# Point mutations in a minibinder against a bacterial Mop domain-containing protein

Target, a bacterial Mop domain-containing protein: MSKLVAKVSKINSLDNLNIVEFDFFGKTLKMMSLGLSSDIQIGTKVNLCVKPTNVAIAKNLSGEISLSNQLFATIENIENGELLSSILLKIENCYLESIITKDSSSKMNLKKNDNVLVLIKASNLSIEEVLND

Starting minibinder, 93 residues: HHFFRKTVGEQIEALVDKVVKAKSKKTILAAQQVFADQLDNLSHQYFADPKDQVKEKIKAQKKLRKVYEANRGKMTPEKIALMEEFIEQVPNI

Backbone model:
């Protein structure tokens, strides 16, 4: 459920450090990695994953921000605990979870059906598995 | 979990190789951080139980030490110190 299905579109390498680019519904996503499996090449379809505590949410962002992965999402659901909020984000036909403090969720007045910007650092995005097709 | 084990193993080899070739402390610290972020993210994705996540990080620590020891002779004292400190912290990632 918490996965983005994407296709490898570019691989930039320097001494085992890679910046891998993916096509996700016409948007470019970037991943930093050390080493890269021989199974990963341009055109490879993959499941991408990210730890929910590394998924940031912005509303009404202006200016520039260095987080490479910026995806528009709709809030599908919010579960509030005592200290943390779990936010289910719909992005195209995929879903991601974000976990933030309850205070942040309240201060931003996050609600179901809000349109938000999802921000993910390239170093926090990973290939979970290669999809065979 | 073949892809997980293969990926972590490849990342370990790549980290050690990057440290051997590095020309600056900043390069080493950046590579260590990329490794840490990837290991944490993949461990969380593949193992729901935090105890299993830590167990996998301990396994990664042991393999990293093995690969590091095989390459220690190619490292300066500074590189050795940075790697020794990092390896000790892997289970805490």
């Amino acid at each position: 459920m918490s996965k983005l299905v994407a296709k490898v579109s570019k691989i930039n390498s320097l001494d085992n450090l890679n910046i891998v680019e993916f096509d996700f519904f016409g948007k470019t996503l970037k991943m930093m990695s050390l080493g890269l499996s021989s199974d990963i090449q341009i055109g490879t379809k993959v499941n991408l994953c990210v730890k929910p505590t590394n998924v940031a949410i912005a509303k009404n962002l202006s200016g520039e921000i260095s987080l490479s992965n910026q995806l528009f999402a709709t809030i599908e659901n919010i579960e509030n605990g005592e200290l943390l909020s779990s936010i289910l984000l719909k992005i195209e036909n995929c879903y991601l979870e974000s976990i933030i403090t309850k205070d942040s969720s309240s201060k931003m007045n996050l609600k179901k059906n809000d349109n938000v910007l999802v921000l993910i650092k390239a170093s926090n995005l990973s290939i979970e598995e290669v999809l065979n097709d | 979990h073949h892809f997980f084990r293969k990926t972590v193993g490849e990342q370990i080899e790549a980290l050690v190789d990057k440290v051997v070739k590095a020309k600056s402390k900043k390069t080493i610290l950046a590579a260590q951080q990329v490794f840490a972020d990837q290991l944490d993210n993949l461990s969380h994705q593949y193992f729901a139980d935090p105890k299993d996540q830590v167990k996998e990080k301990i396994k990664a620590q042991k393999k990293l030490r093995k690969v590091y020891e095989a390459n220690r002779g190619k490292m300066t004292p500074e590189k050795i110190a940075l790697m020794e400190e990092f390896i000790e912290q892997v289970p805490n990632i």

The binder meets the target with two helices. Helix 1 lies along target loop residues Asn16, Ser37 and Asp39 and reaches the strand from Ile127 to Val130. Helix 2 covers the target's Met32 to Leu34, Cys49 to Lys51, and Ser123 to Glu128, forming hydrogen bonds to backbone and side chains. Both helices contact target Leu34.

All structures and binding effects described here are computed, and none is measured. Each mutant is made from, and compared with, the best design so far, called the template.

## 1. His44 to Tyr

Binder His44, in helix 2, rests against target Lys51. With tyrosine in its place, predicted binding is stronger, and this mutant becomes the template. Tyr44 keeps the Lys51 contact and also reaches target Pro52, suggesting that the larger ring covers more of this loop's nonpolar surface. Next to it, binder Gln45 shifts its hydrogen bond from target Glu128 to the backbone of target Val50.

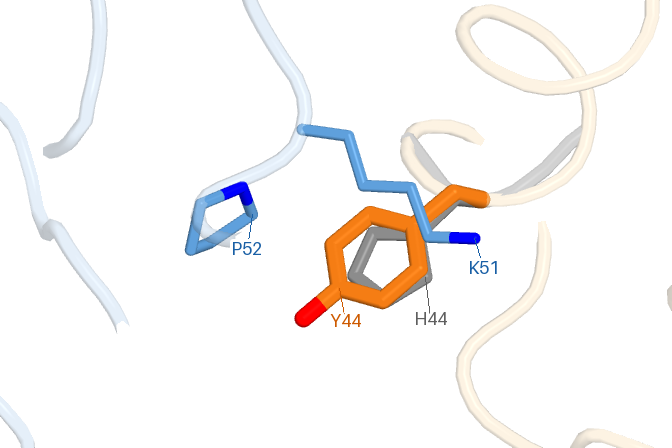
His44 to Tyr, with the old side chain in gray, the new one in orange, and target Lys51 and Pro52 in blue. In every panel, a dashed line is a polar contact in that particular model; the text follows the consensus of the predictions, so the two can differ.

## 2. Phe3 to Lys

Binder Phe3, early in helix 1, lies across target Ile127, Glu128, Glu129 and Val130. Predicted binding is much weaker with lysine, and the template is kept. The mutant cannot be placed reliably on the target. A flexible, charged chain probably cannot replace the ring's broad contact with the strand, even with glutamates nearby.

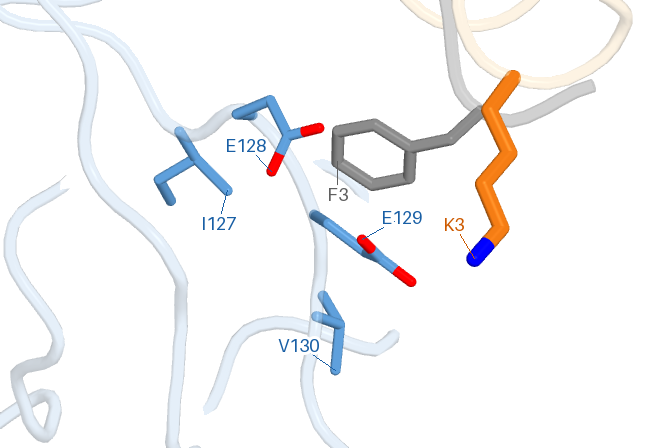
Phe3 to Lys, beside target Ile127 to Val130.

## 3. Tyr44 to Thr

Threonine replaces the binder ring that covers target Lys51 and Pro52. The result is weaker predicted binding, so Tyr44 stays. Thr44 only grazes Lys51 and loses Pro52, apparently because it is too short to span the loop.

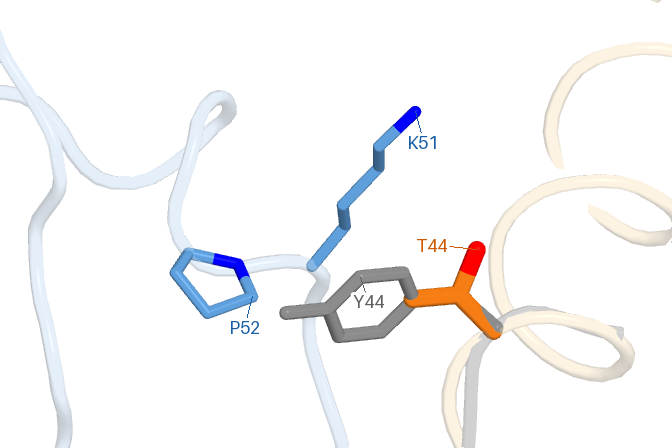
Tyr44 to Thr, with target Lys51 and Pro52.

## 4. Phe3 to Pro

This mutation puts proline where binder Phe3 meets the target strand from Ile127 to Val130. Predicted binding weakens, and Phe3 is retained. No dependable bound arrangement emerges, so the new contacts are unknown. As with lysine, loss of the aromatic surface is a likely cause.

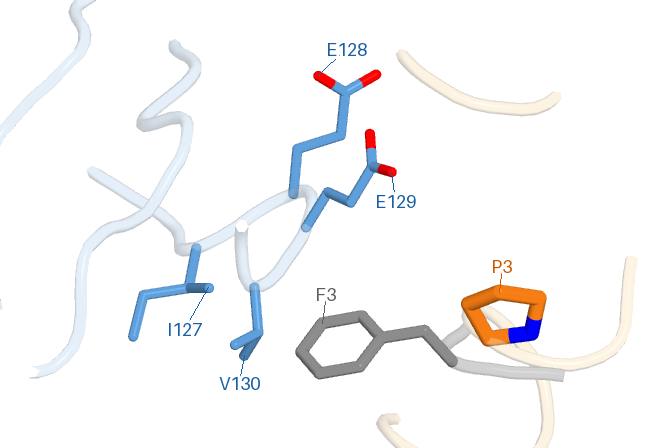
Phe3 to Pro, next to target Ile127 to Val130.

## 5. Asn41 to Tyr

Binder Asn41, in helix 2, hydrogen bonds to the backbone of target Cys49, Lys51 and Asn124 and to target Ser126, while touching Val50. Tyrosine makes predicted binding much weaker and is not carried forward. The binder's position becomes uncertain. The bulky ring probably neither fits the site nor reproduces the bonds of a small amide that both donates and accepts.

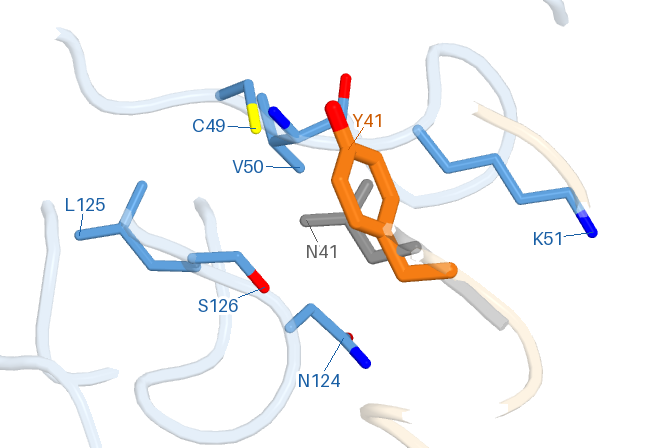
Asn41 to Tyr, among target Cys49 to Lys51 and Asn124 to Ser126.

## 6. Asp17 to Leu

In helix 1, binder Asp17 forms a hydrogen bond with target Asn16. Leucine leaves predicted binding about the same, and the template keeps aspartate. Leu17 leans against Asn16, while binder Ala14 loses its contact with that residue. The new packing may roughly offset what is lost.

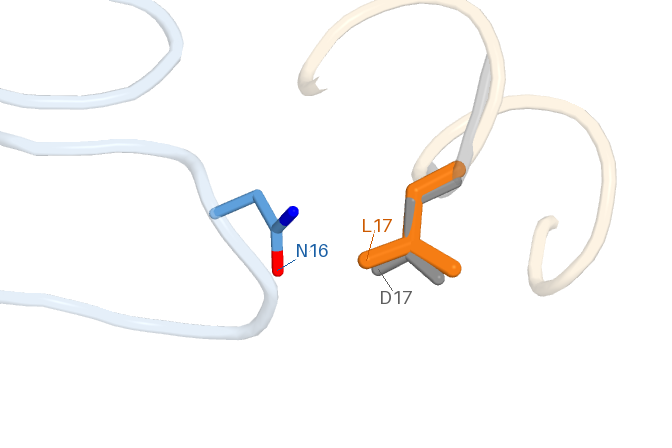
Asp17 to Leu, with target Asn16.

## 7. Glu10 to Asp

Binder Glu10, in helix 1, sits against target Ser37 and hydrogen bonds to its backbone. Shortening it to aspartate has little effect on predicted binding, so the template stands. Asp10 makes only marginal contact with target Leu34 to Ser37, and the salt bridge from binder Lys6 to target Asp39 disappears. These polar interactions seem to contribute little overall, perhaps because water competes for them.

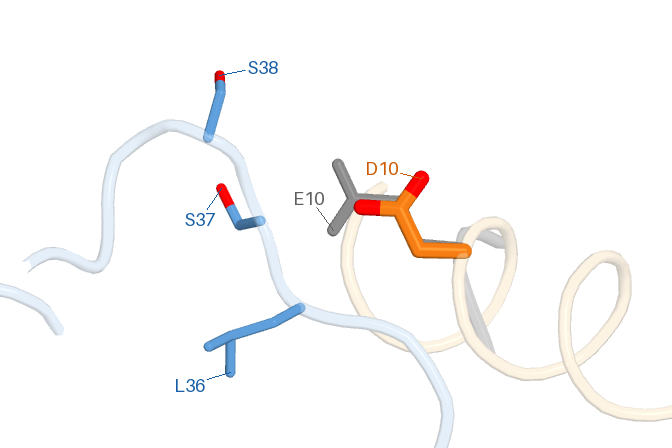
Glu10 to Asp, near target Leu36, Ser37 and Ser38.

## 8. Glu10 to Leu

The same binder glutamate, with its hydrogen bond to the backbone of target Ser37, now changes to leucine. Predicted binding is stronger, and Leu10 joins Tyr44 in the template. Leucine stays in contact with Ser37 without the hydrogen bond. A plausible explanation is that it covers the loop without the cost of stripping water from a carboxylate, which either acidic residue would pay on close approach.

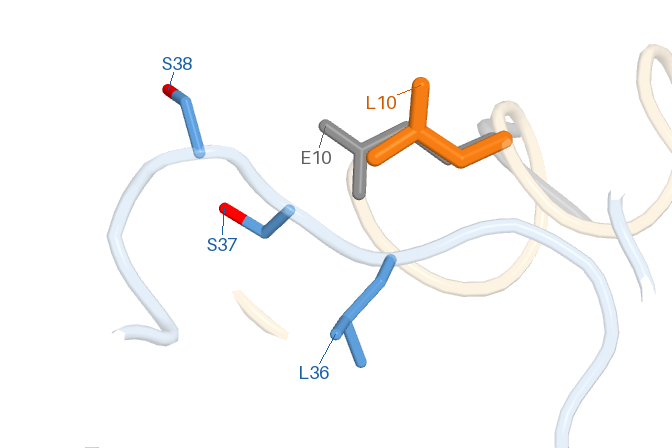
Glu10 to Leu, near target Leu36, Ser37 and Ser38.

## 9. Gln45 to Met

Binder Gln45, in helix 2, touches target Cys49 and hydrogen bonds to the backbone of target Val50. The methionine mutant has weaker predicted binding and is set aside. Met45 contacts target Cys49 and Ser2 but loses the backbone bond. At this position, the amide appears to be worth more than added nonpolar contact.

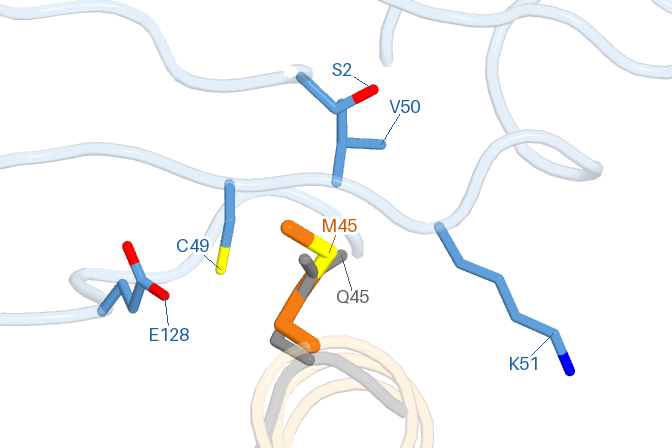
Gln45 to Met, with target Ser2, Cys49, Val50, Lys51 and Glu128.

## 10. Lys18 to Ile

Binder Lys18, in helix 1, reaches target Asp15 and hydrogen bonds to the backbone of target Leu14. With isoleucine, predicted binding is much stronger, and the template now carries Leu10, Ile18 and Tyr44. Ile18 trades the lysine's contacts for a place against target Asn16, and binder Phe35 comes into contact with target Leu34. The compact nonpolar side chain may let both helices settle more closely around Asn16 and Leu34.

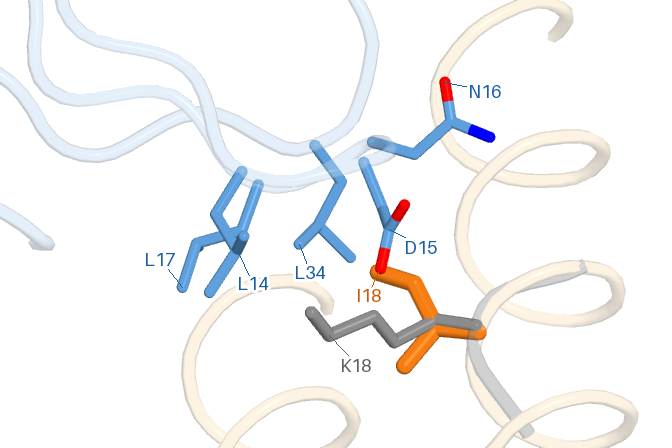
Lys18 to Ile, with target Leu14 to Leu17 and Leu34.

## 11. Asn41 to His

Histidine replaces the binder amide that links target Ser126 with the backbone of Cys49, Lys51 and Asn124. Predicted binding becomes far weaker, leaving the template unchanged. The modelled complex is too uncertain to assign contacts. Although histidine can donate and accept hydrogen bonds, its ring probably presents them in an unsuitable geometry.

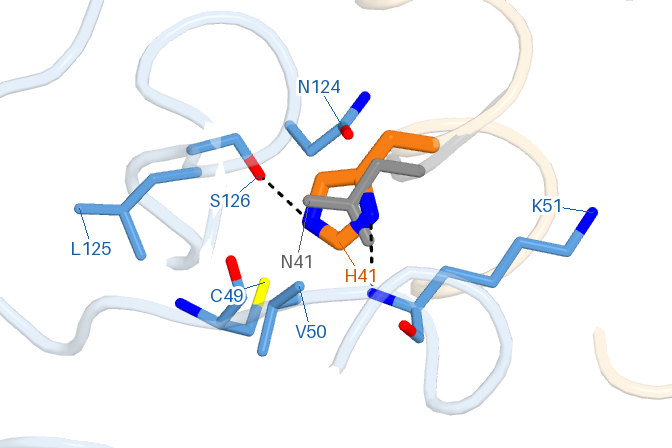
Asn41 to His, among target Cys49 to Lys51 and Asn124 to Ser126.

## 12. Ala14 to Leu

Binder Ala14, in helix 1, sits against target Asn16 and Leu34. Enlarging it to leucine gives much weaker predicted binding, so alanine stays. Leu14 keeps Leu34 but loses Asn16. Contacts also change along the helix: binder Leu10 moves from target Ser37 to Leu36, and binder Phe3 loses target Val130 while gaining Ile40. This suggests that the extra bulk displaces helix 1.

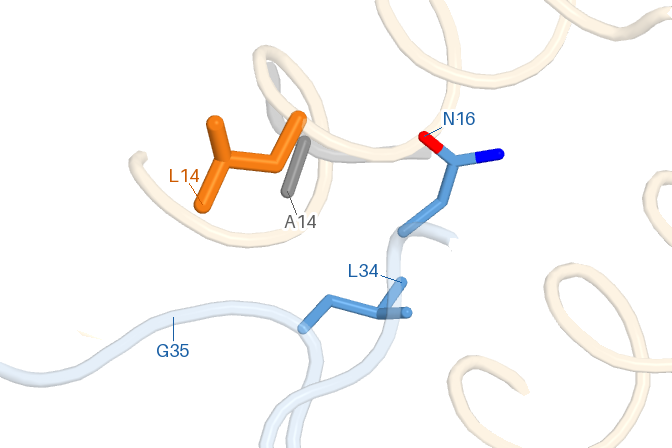
Ala14 to Leu, with target Asn16, Leu34 and Gly35.

## 13. Tyr44 to Glu

Binder Tyr44, which lies over target Lys51 and Pro52, changes to glutamate. Predicted binding is far weaker, and the mutation is dropped. Glu44 touches Lys51 without forming a salt bridge and no longer contacts Pro52. Taken with histidine and threonine, this implies that covering the loop matters more than offering its lysine an opposite charge.

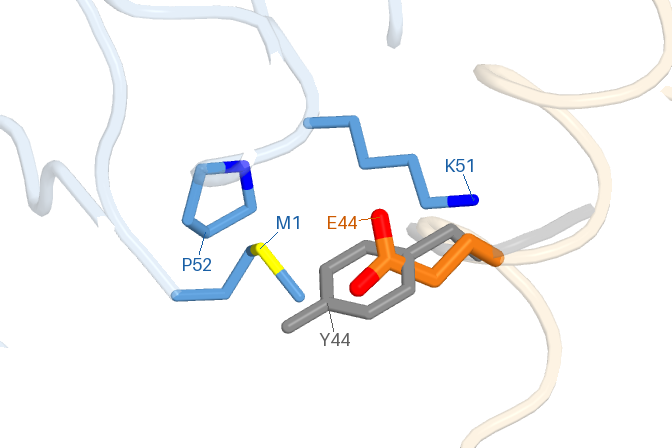
Tyr44 to Glu, with target Met1, Lys51 and Pro52.

## 14. Tyr46 to Ile

Binder Tyr46, in helix 2, lies against target Glu128 and hydrogen bonds to its backbone. Isoleucine weakens predicted binding, so the template keeps tyrosine. Ile46 scarcely reaches Glu128, and binder Phe35 loses target Leu34, although binder Asn41 gains packing with target Cys49. The tyrosine's length and hydroxyl probably help hold helix 2 against the strand.

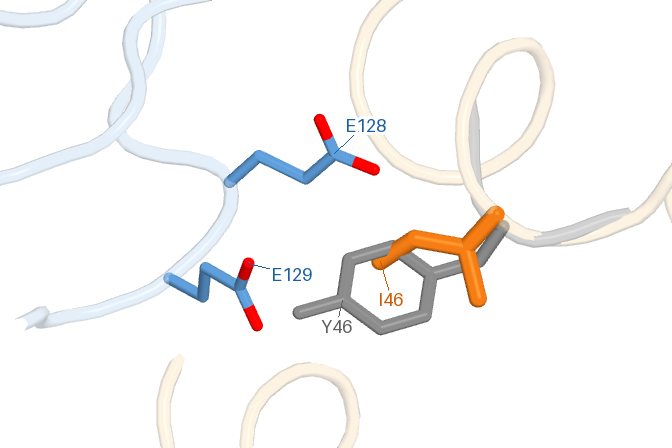
Tyr46 to Ile, beside target Glu128 and Glu129.

## 15. Gln11 to His

Binder Gln11, in helix 1, only brushes target Leu34. Predicted binding is essentially unchanged with histidine, which is not adopted. His11 hydrogen bonds to target Ser33 and the Leu34 backbone and rests against Leu34 and Gly35. Binder Leu10 also gains target Gly35, while binder Phe3 loses target Val130. The contacts do not readily explain the lack of improvement.

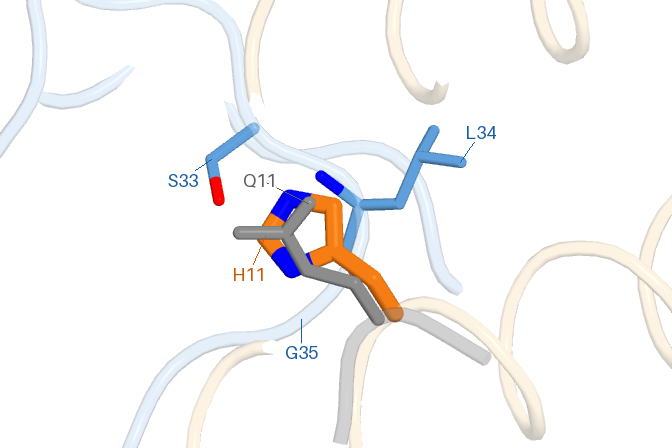
Gln11 to His, with target Ser33, Leu34 and Gly35.

## 16. Asn41 to Ala

Alanine removes the amide through which binder Asn41 bonds to target Cys49, Lys51, Asn124 and Ser126. Much weaker predicted binding follows, and Asn41 is retained. Ala41 has only faint contact with Cys49, Asn124 and Ser126, and binder Gln45 turns from target Val50 back to Glu128. Since alanine adds no bulk, lost hydrogen bonding is the likeliest cause shared by all three replacements here.

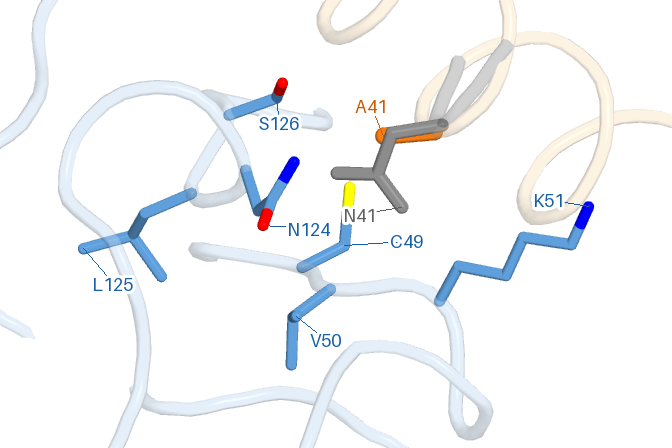
Asn41 to Ala, among target Cys49 to Lys51 and Asn124 to Ser126.

## Final design

The best design carries Glu10 to Leu, Lys18 to Ile and His44 to Tyr. Its predicted binding is much stronger than that of the starting design, and its interface is modelled with confidence.

Final sequence: HHFFRKTVGLQIEALVDIVVKAKSKKTILAAQQVFADQLDNLSYQYFADPKDQVKEKIKAQKKLRKVYEANRGKMTPEKIALMEEFIEQVPNI

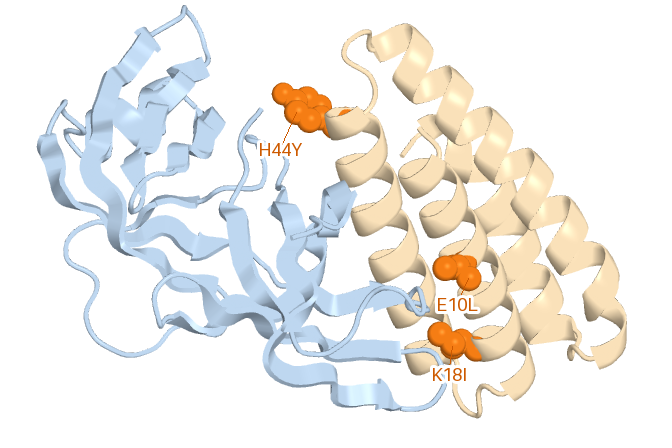
The final complex, with the target in pale blue, the binder in pale orange, and side chains that differ from the start as orange spheres.

## What the target wants from a binder

In helix 2, the predictions favor side chains that hydrogen bond to the target backbone: Asn41 above all, then Gln45 and Tyr46. They also favor tyrosine at binder position 44, covering target Lys51 and Pro52. Binder Gln38 bonds to the target backbone too, and binder Leu15, Val34 and Phe35 gather around target Leu34, but these positions are untested.

In helix 1, the predictions favor nonpolar side chains of suitable size: aromatic Phe3 on the target strand, Leu10 against target Ser37, small Ala14 beside target Leu34, and Ile18 against target Asn16. Binder positions 11 and 17 tolerate the substitutions tried, without gain.

The predictions argue against replacing Asn41, adding bulk at position 14, giving up the rings at positions 3, 44 and 46, or exchanging the Gln45 amide for methionine.